Researcher: The target is an XRE family transcriptional regulator from Burkholderiaceae, possibly a single domain of it, and the binder is a nanobody, numbered sequentially along its chain.

Target: MQTHYLPHEETNQALAAEPRGFTPSPARFLPKEEVAACVTYRDAVRLCWKHRNPRGMTQRTLAEHLDIPASHLSSMLNEEPVDENGKARQDLPARLIDETQRVAGNRGISQWLMRQARLTIMEEVINSQGNL

Starting nanobody: EVQLVESGGGLVQPGGSLRLSCAASGFTISDYLMSWVRQAPGKGLEWIGTIFEEDGLAYNPSLKSLVTISRDNSKNTLYLQMNSLRAEDTATYYCAAFSDDPSSGSGHVTAYWGQGTTVTVSS

The predicted pose of the binder on its target:
Amino acid sequence: MQTHYLPHEETNQALAAEPRGFTPSPARFLPKEEVAACVTYRDAVRLCWKHRNPRGMTQRTLAEHLDIPASHLSSMLNEEPVDENGKARQDLPARLIDETQRVAGNRGISQWLMRQARLTIMEEVINSQGNL
Amino acid sequence: EVQLVESGGGLVQPGGSLRLSCAASGFTISDYLMSWVRQAPGKGLEWIGTIFEEDGLAYNPSLKSLVTISRDNSKNTLYLQMNSLRAEDTATYYCAAFSDDPSSGSGHVTAYWGQGTTVTVSS
Repeated sequence: MQTHYLPHEETNQALAAEPRGFTPSPARFLPKEEVAACVTYRDAVRLCWKHRNPRGMTQRTLAEHLDIPASHLSSMLNEEPVDENGKARQDLPARLIDETQRVAGNRGISQWLMRQARLTIMEEVINSQGNL
Repeated sequence: EVQLVESGGGLVQPGGSLRLSCAASGFTISDYLMSWVRQAPGKGLEWIGTIFEEDGLAYNPSLKSLVTISRDNSKNTLYLQMNSLRAEDTATYYCAAFSDDPSSGSGHVTAYWGQGTTVTVSS
């Protein structure tokens, strides 16, 4: 399980440009407690958006980077997975995860996915030891 | 340049089998945690499984009996074997690579994602 000690402690320059002053620009990771609170993929996408940098970035700006309508992005970021008519809102297409994380400046969605894999391994270890 | 390219998707009958490939370039897959995930249209992401650096495997318990993940390090390629396919397995399938980011100092994960390959299970 990955540990993240600060929401905005680092710049993400290693992926886009030469690091200034020869210092590596590490990827920004979100607090592990907030990632752990995400139950669904939608929760993780919303967390990634919440921690966007700069914090004044609008959904329209992100939607332009993703080349999707702003209304679609607004629906994908809605806390409620179903609308008032009971119709399921679409989730963020997985093909857009990299760009979403790049534009928002954090790896929250990837952290959430990796947590799923590590929890499964831990459960398998516990179940094996329980047979002893 | 880092690139992950999935292939092997297509139309398959219920009960059939399919093997997906994920060819990696720009990095060595044996240095990464390699995962398969899928997403049905408009739905959330479902993790299928992960193969670790030392060949440890973890699978989504609901899919464990239907899937096998393997890799061929000499071809830098990850595989997903799927058996006994059902309509509910219709989705776009993605591979992803995860590793620590040593520049962060805390063991964070860097992710690379493929473009996906579509599997349609229909009679």

How does it sit?

Modeller: The structures, and every gain, loss or unchanged outcome, are computational estimates rather than measurements. The nanobody leans heavily on its framework. Its V37, W47 and W113 gather around target L113, its Q39, G42 and G44 hydrogen-bond to the target's D91 to A94 stretch, and its K64 forms a salt bridge with target E124. From the binder's loops, L33 meets target M114, F52 and A58 meet target I121, and CDR3 reaches target F29.

Researcher: What happens with the binder replacements L to F at position 33 and A to Y at position 58?

Modeller: The pair is computed to be strongly unfavorable, and no reliable pose emerges. A58 lies against target T120 and I121, where a tyrosine ring may not fit, though either replacement could be responsible.

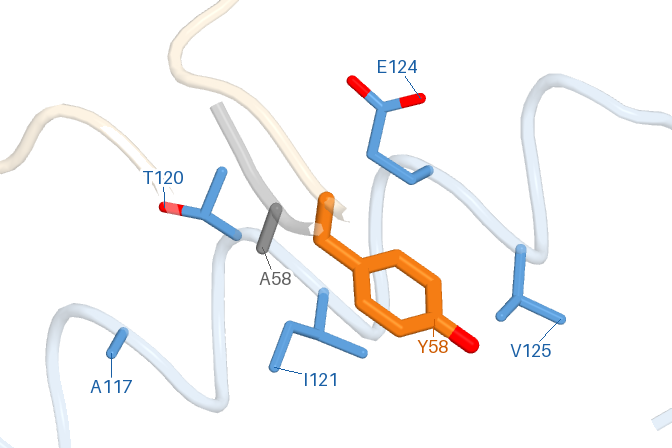
A to Y at position 58 beside target T120 and I121, with the old side chain gray, the new one orange and target residues blue. Dashes in these pictures mark polar contacts in a single prediction; the text counts only contacts that most of the models share.

Researcher: And F to S at position 98, with G to K at position 107?

Modeller: This variant is computed to be unfavorable. F98 covers target S110, L113 and M114, whereas serine only grazes M114, and the pose moves. Neither residue at binder position 107 makes steady contact, so lost aromatic packing is the likelier cause.

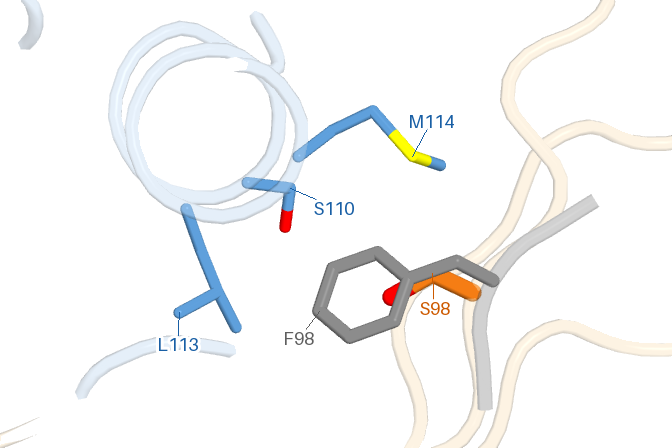
F to S at position 98, with target S110, L113 and M114.

Researcher: What about A to S at position 111?

Modeller: That is computed to be favorable and enters the parent sequence, on which subsequent variants build. Alanine only brushes target D98 and S110, while serine adds a hydroxyl that hydrogen-bonds to S110. This plausibly outweighs the loss of binder L33's contact with target M114.

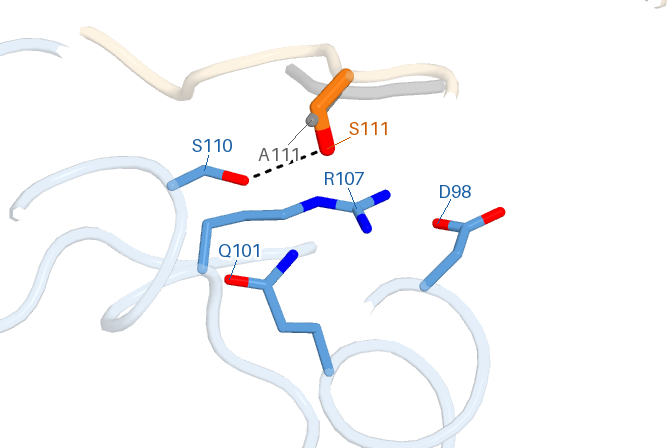
A to S at position 111, with target D98 and S110.

Researcher: And S to V at position 111?

Modeller: Valine is computed to be unfavorable, so serine stays. Its branched side chain rests on target S110 but cannot hydrogen-bond. The nanobody shifts, and its T50, Y94 and F98 lose packing against target A117, R95 and S110, respectively.

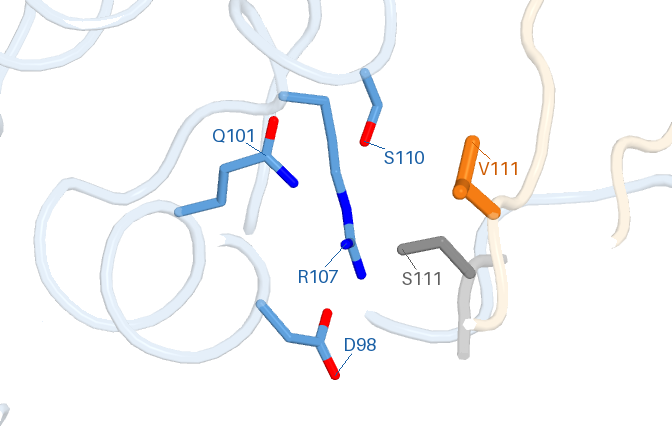
S to V at position 111, with target D98 and S110.

Researcher: How does S to R at position 111 fare?

Modeller: The computed effect is strongly unfavorable. The hydrogen bond and the same packing contacts disappear, and in the altered pose arginine merely skims target N12 and L15. It is probably too long for serine's niche.

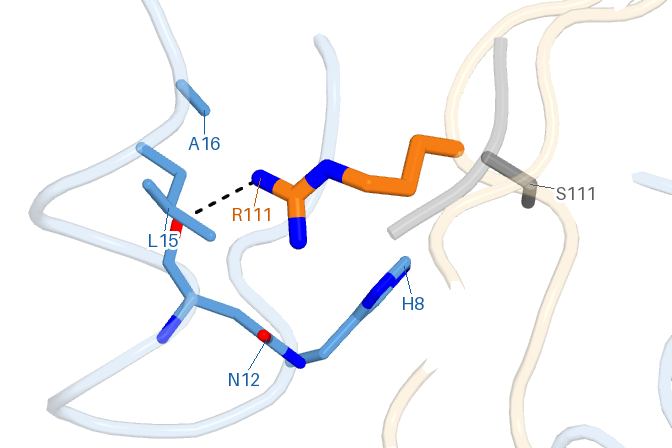
S to R at position 111, with target N12 and L15 and the old binder overlaid on the new pose.

Researcher: What does G to T at position 56 do?

Modeller: It is computed to be favorable and is carried forward. Glycine has no steady contact, whereas threonine offers a methyl-bearing side chain that settles against target I121. Binder F52 also gains contact with target R118, suggesting that CDR2 fits this helix more fully.

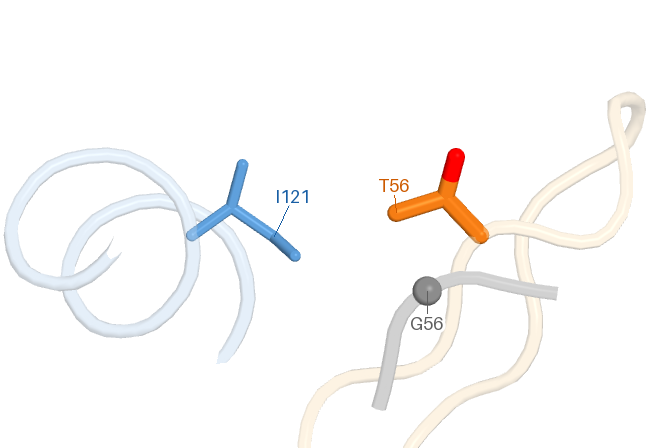
G to T at position 56, with target I121.

Researcher: And H to W at position 108?

Modeller: That is computed to be neutral, so histidine remains. Tryptophan turns a light touch on target R28 and F29 into fuller packing, but binder V109 loses contact with target Q111. The effects may cancel.

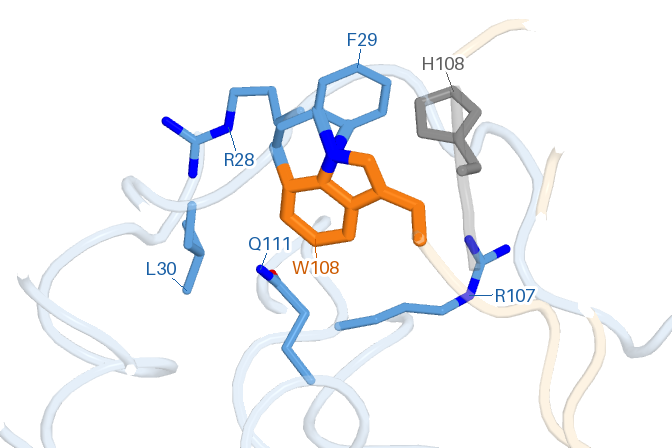
H to W at position 108, with target R28 and F29 and the old binder overlaid on the new pose.

Researcher: What about A to L at position 58?

Modeller: Leucine is computed to be strongly unfavorable. Alanine's fit against target T120 and I121 gives way to no dependable pose at all. As a lone replacement, this suggests there is little room here, even for another hydrophobic residue.

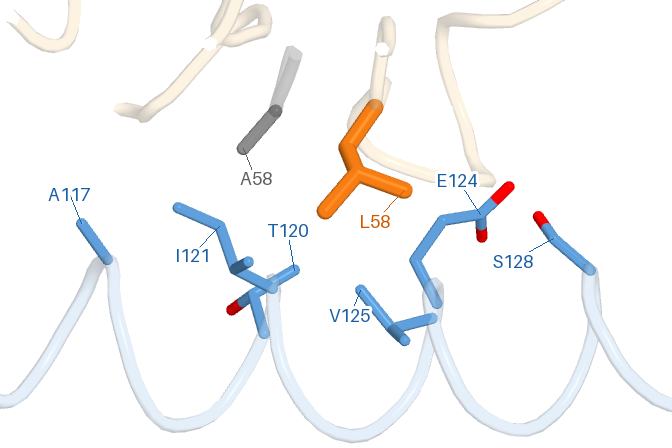
A to L at position 58, with target T120, I121 and E124.

Researcher: And H to S at position 108?

Modeller: The computed outcome is essentially unchanged, and the parent sequence stands. Histidine grazes target R28 and F29, and serine grazes only F29, so there seems little to lose.

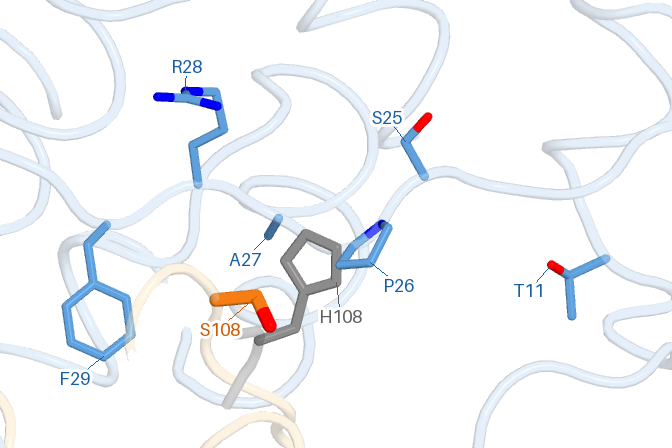
H to S at position 108, with target R28 and F29.

Researcher: Suppose T to I at position 56 accompanies H to S at position 108?

Modeller: Together they are computed to be neutral, and neither is kept. Isoleucine touches target I121 less than threonine does, despite being more hydrophobic, while serine rests against target A27 instead of brushing R28 and F29.

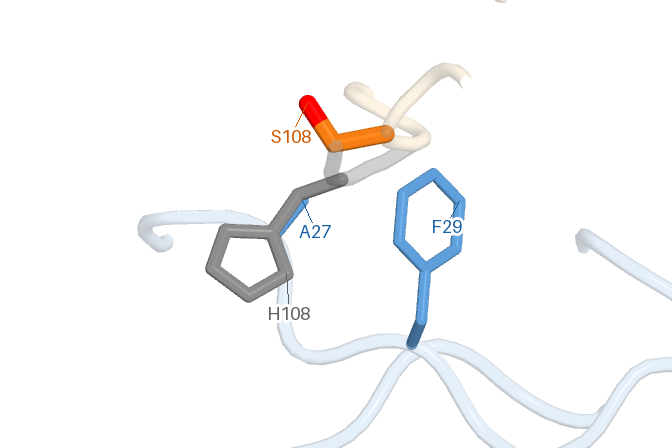
H to S at position 108, with target A27 and F29 and the old binder overlaid on the new pose.

Researcher: How about A to V at position 58, with G to N at position 105?

Modeller: This variant is computed to be unfavorable. Valine still meets target T120 and I121, but binder T50 and F52 lose target A117, and F52 also loses R118. Asparagine brushes target F29 and K32, where glycine has no steady contact. Valine may wedge CDR2 away, although its effect is not isolated.

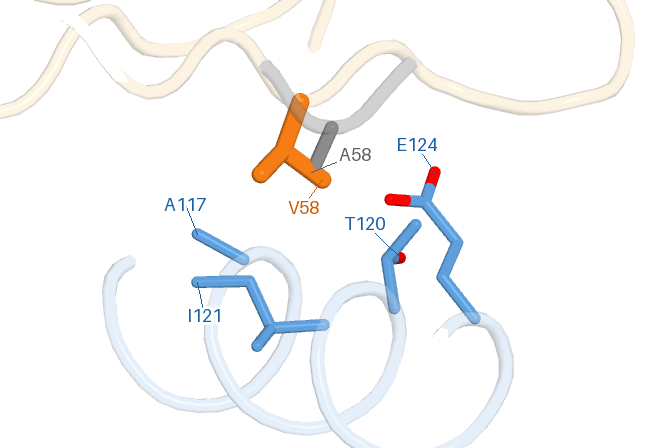
A to V at position 58, with target A117, T120 and I121.

Researcher: And T to F at position 50, with G to S at position 105?

Modeller: Those are computed to be strongly unfavorable. Threonine contacts target A117, while phenylalanine also spreads over T120 and I121. The pose changes, and despite gains elsewhere, binder W47 loses target T120 and binder F52 loses A117 and R118. Position 105 still lacks steady contact, so crowding by the ring seems likely.

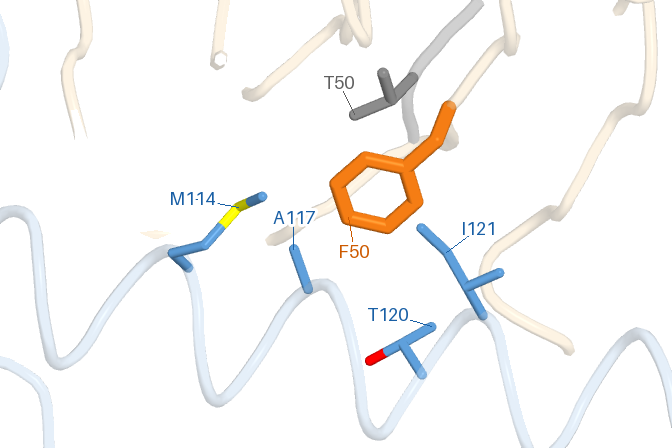
T to F at position 50, with target A117, T120 and I121.

Researcher: What follows from F to P at position 52 and G to I at position 107?

Modeller: The combination is computed to be strongly unfavorable. F52 spans target A117, R118 and I121, but proline scarcely reaches I121. Binder position 107 skims target F29 either way. Losing the ring probably matters most, and proline may also distort CDR2.

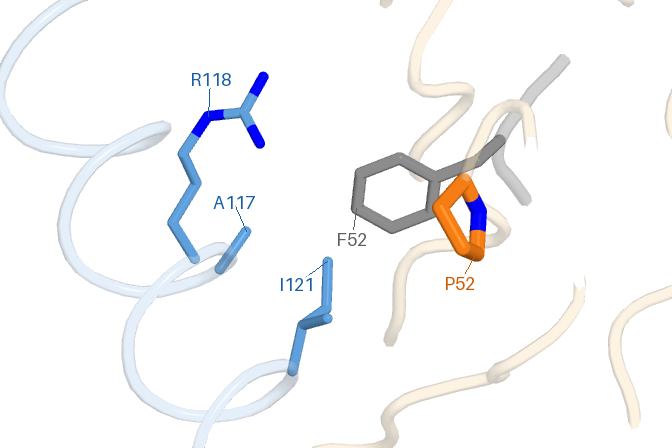
F to P at position 52, with target A117, R118 and I121.

Researcher: And V to S at position 109?

Modeller: It is computed to be neutral and is not retained. Serine keeps valine's packing on target F29 and backbone hydrogen bond to target R107, but loses packing on R107 and Q111. Binder S111 also loses its hydrogen bond. New contacts, including binder P102 against target F29 and M114, may compensate.

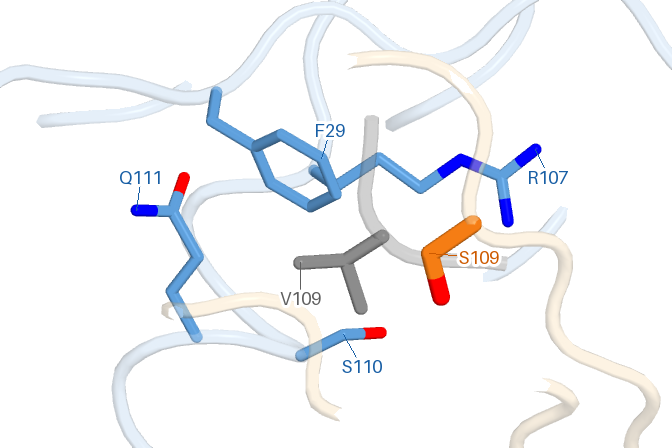
V to S at position 109, with target F29, R107 and Q111.

Researcher: What about G to A at position 107?

Modeller: Alanine is computed to make little difference, so glycine stays. Both lightly touch target F29. Binder S111 and W113 gain hydrogen bonds to target R107 and S110, respectively, so the contacts do not explain the flat outcome.

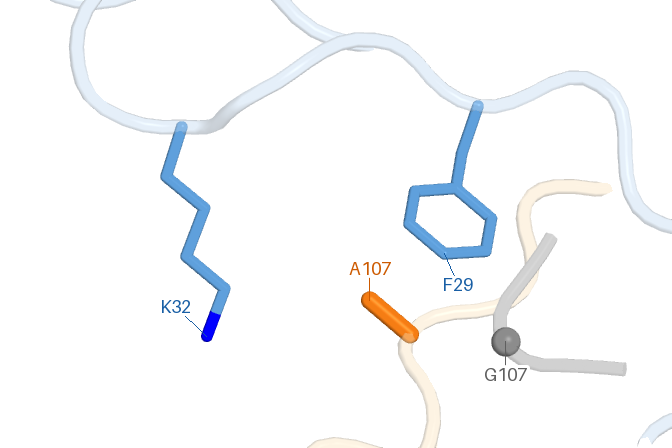
G to A at position 107, with target F29 and K32 and the old binder overlaid on the new pose.

Researcher: And T to D at position 56, with V to M at position 109?

Modeller: The pair is computed to be favorable, and both enter the parent sequence. Aspartate touches target I121 less than threonine does. Methionine, long and flexible, keeps valine's packing partners and adds target S110 and M114, while its backbone hydrogen bond switches from target R107 to A27. Binder G107 also bonds to target F29's backbone. This points toward methionine, but neither replacement appears alone.

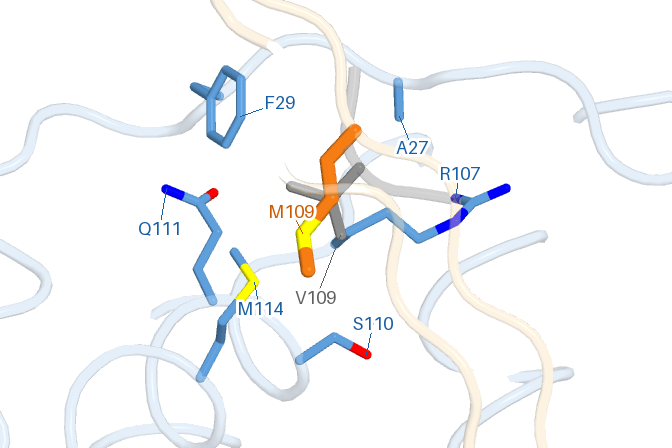
V to M at position 109, with target A27, F29, S110 and M114.

Researcher: Which design ranks highest overall?

Modeller: The one carrying D56, M109 and S111, computed to be far more favorable than the start, with a confidently predicted interface.

Final nanobody: EVQLVESGGGLVQPGGSLRLSCAASGFTISDYLMSWVRQAPGKGLEWIGTIFEEDDLAYNPSLKSLVTISRDNSKNTLYLQMNSLRAEDTATYYCAAFSDDPSSGSGHMTSYWGQGTTVTVSS

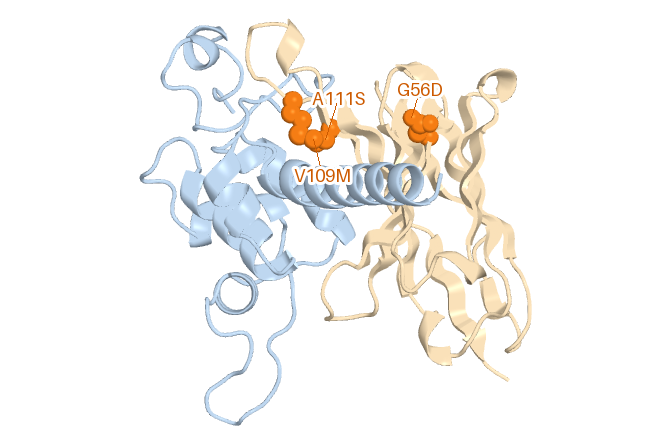
The final complex, target pale blue and binder pale orange, with side chains that differ from the start as orange spheres.

Researcher: What does this target want from a binder?

Modeller: The predictions favor hydrophobic cover for the target's helical face from S110 to I121, supplied by binder V37 and the aromatic W47, F52, F98 and W113. Framework hydrogen bonds around target D91 and binder K64's salt bridge flank it, though no variant replaces those residues.

On the binder, they favor tiny alanine at 58, a small hydrogen-bonding serine at 111 and, alongside D56, a long hydrophobic methionine at 109. Threonine does better than glycine at 56, while 108 tolerates both large and small side chains. They disfavor added bulk at 58 and 111 and, judging from paired replacements, a large ring at 50 or removal of the rings at 52 and 98.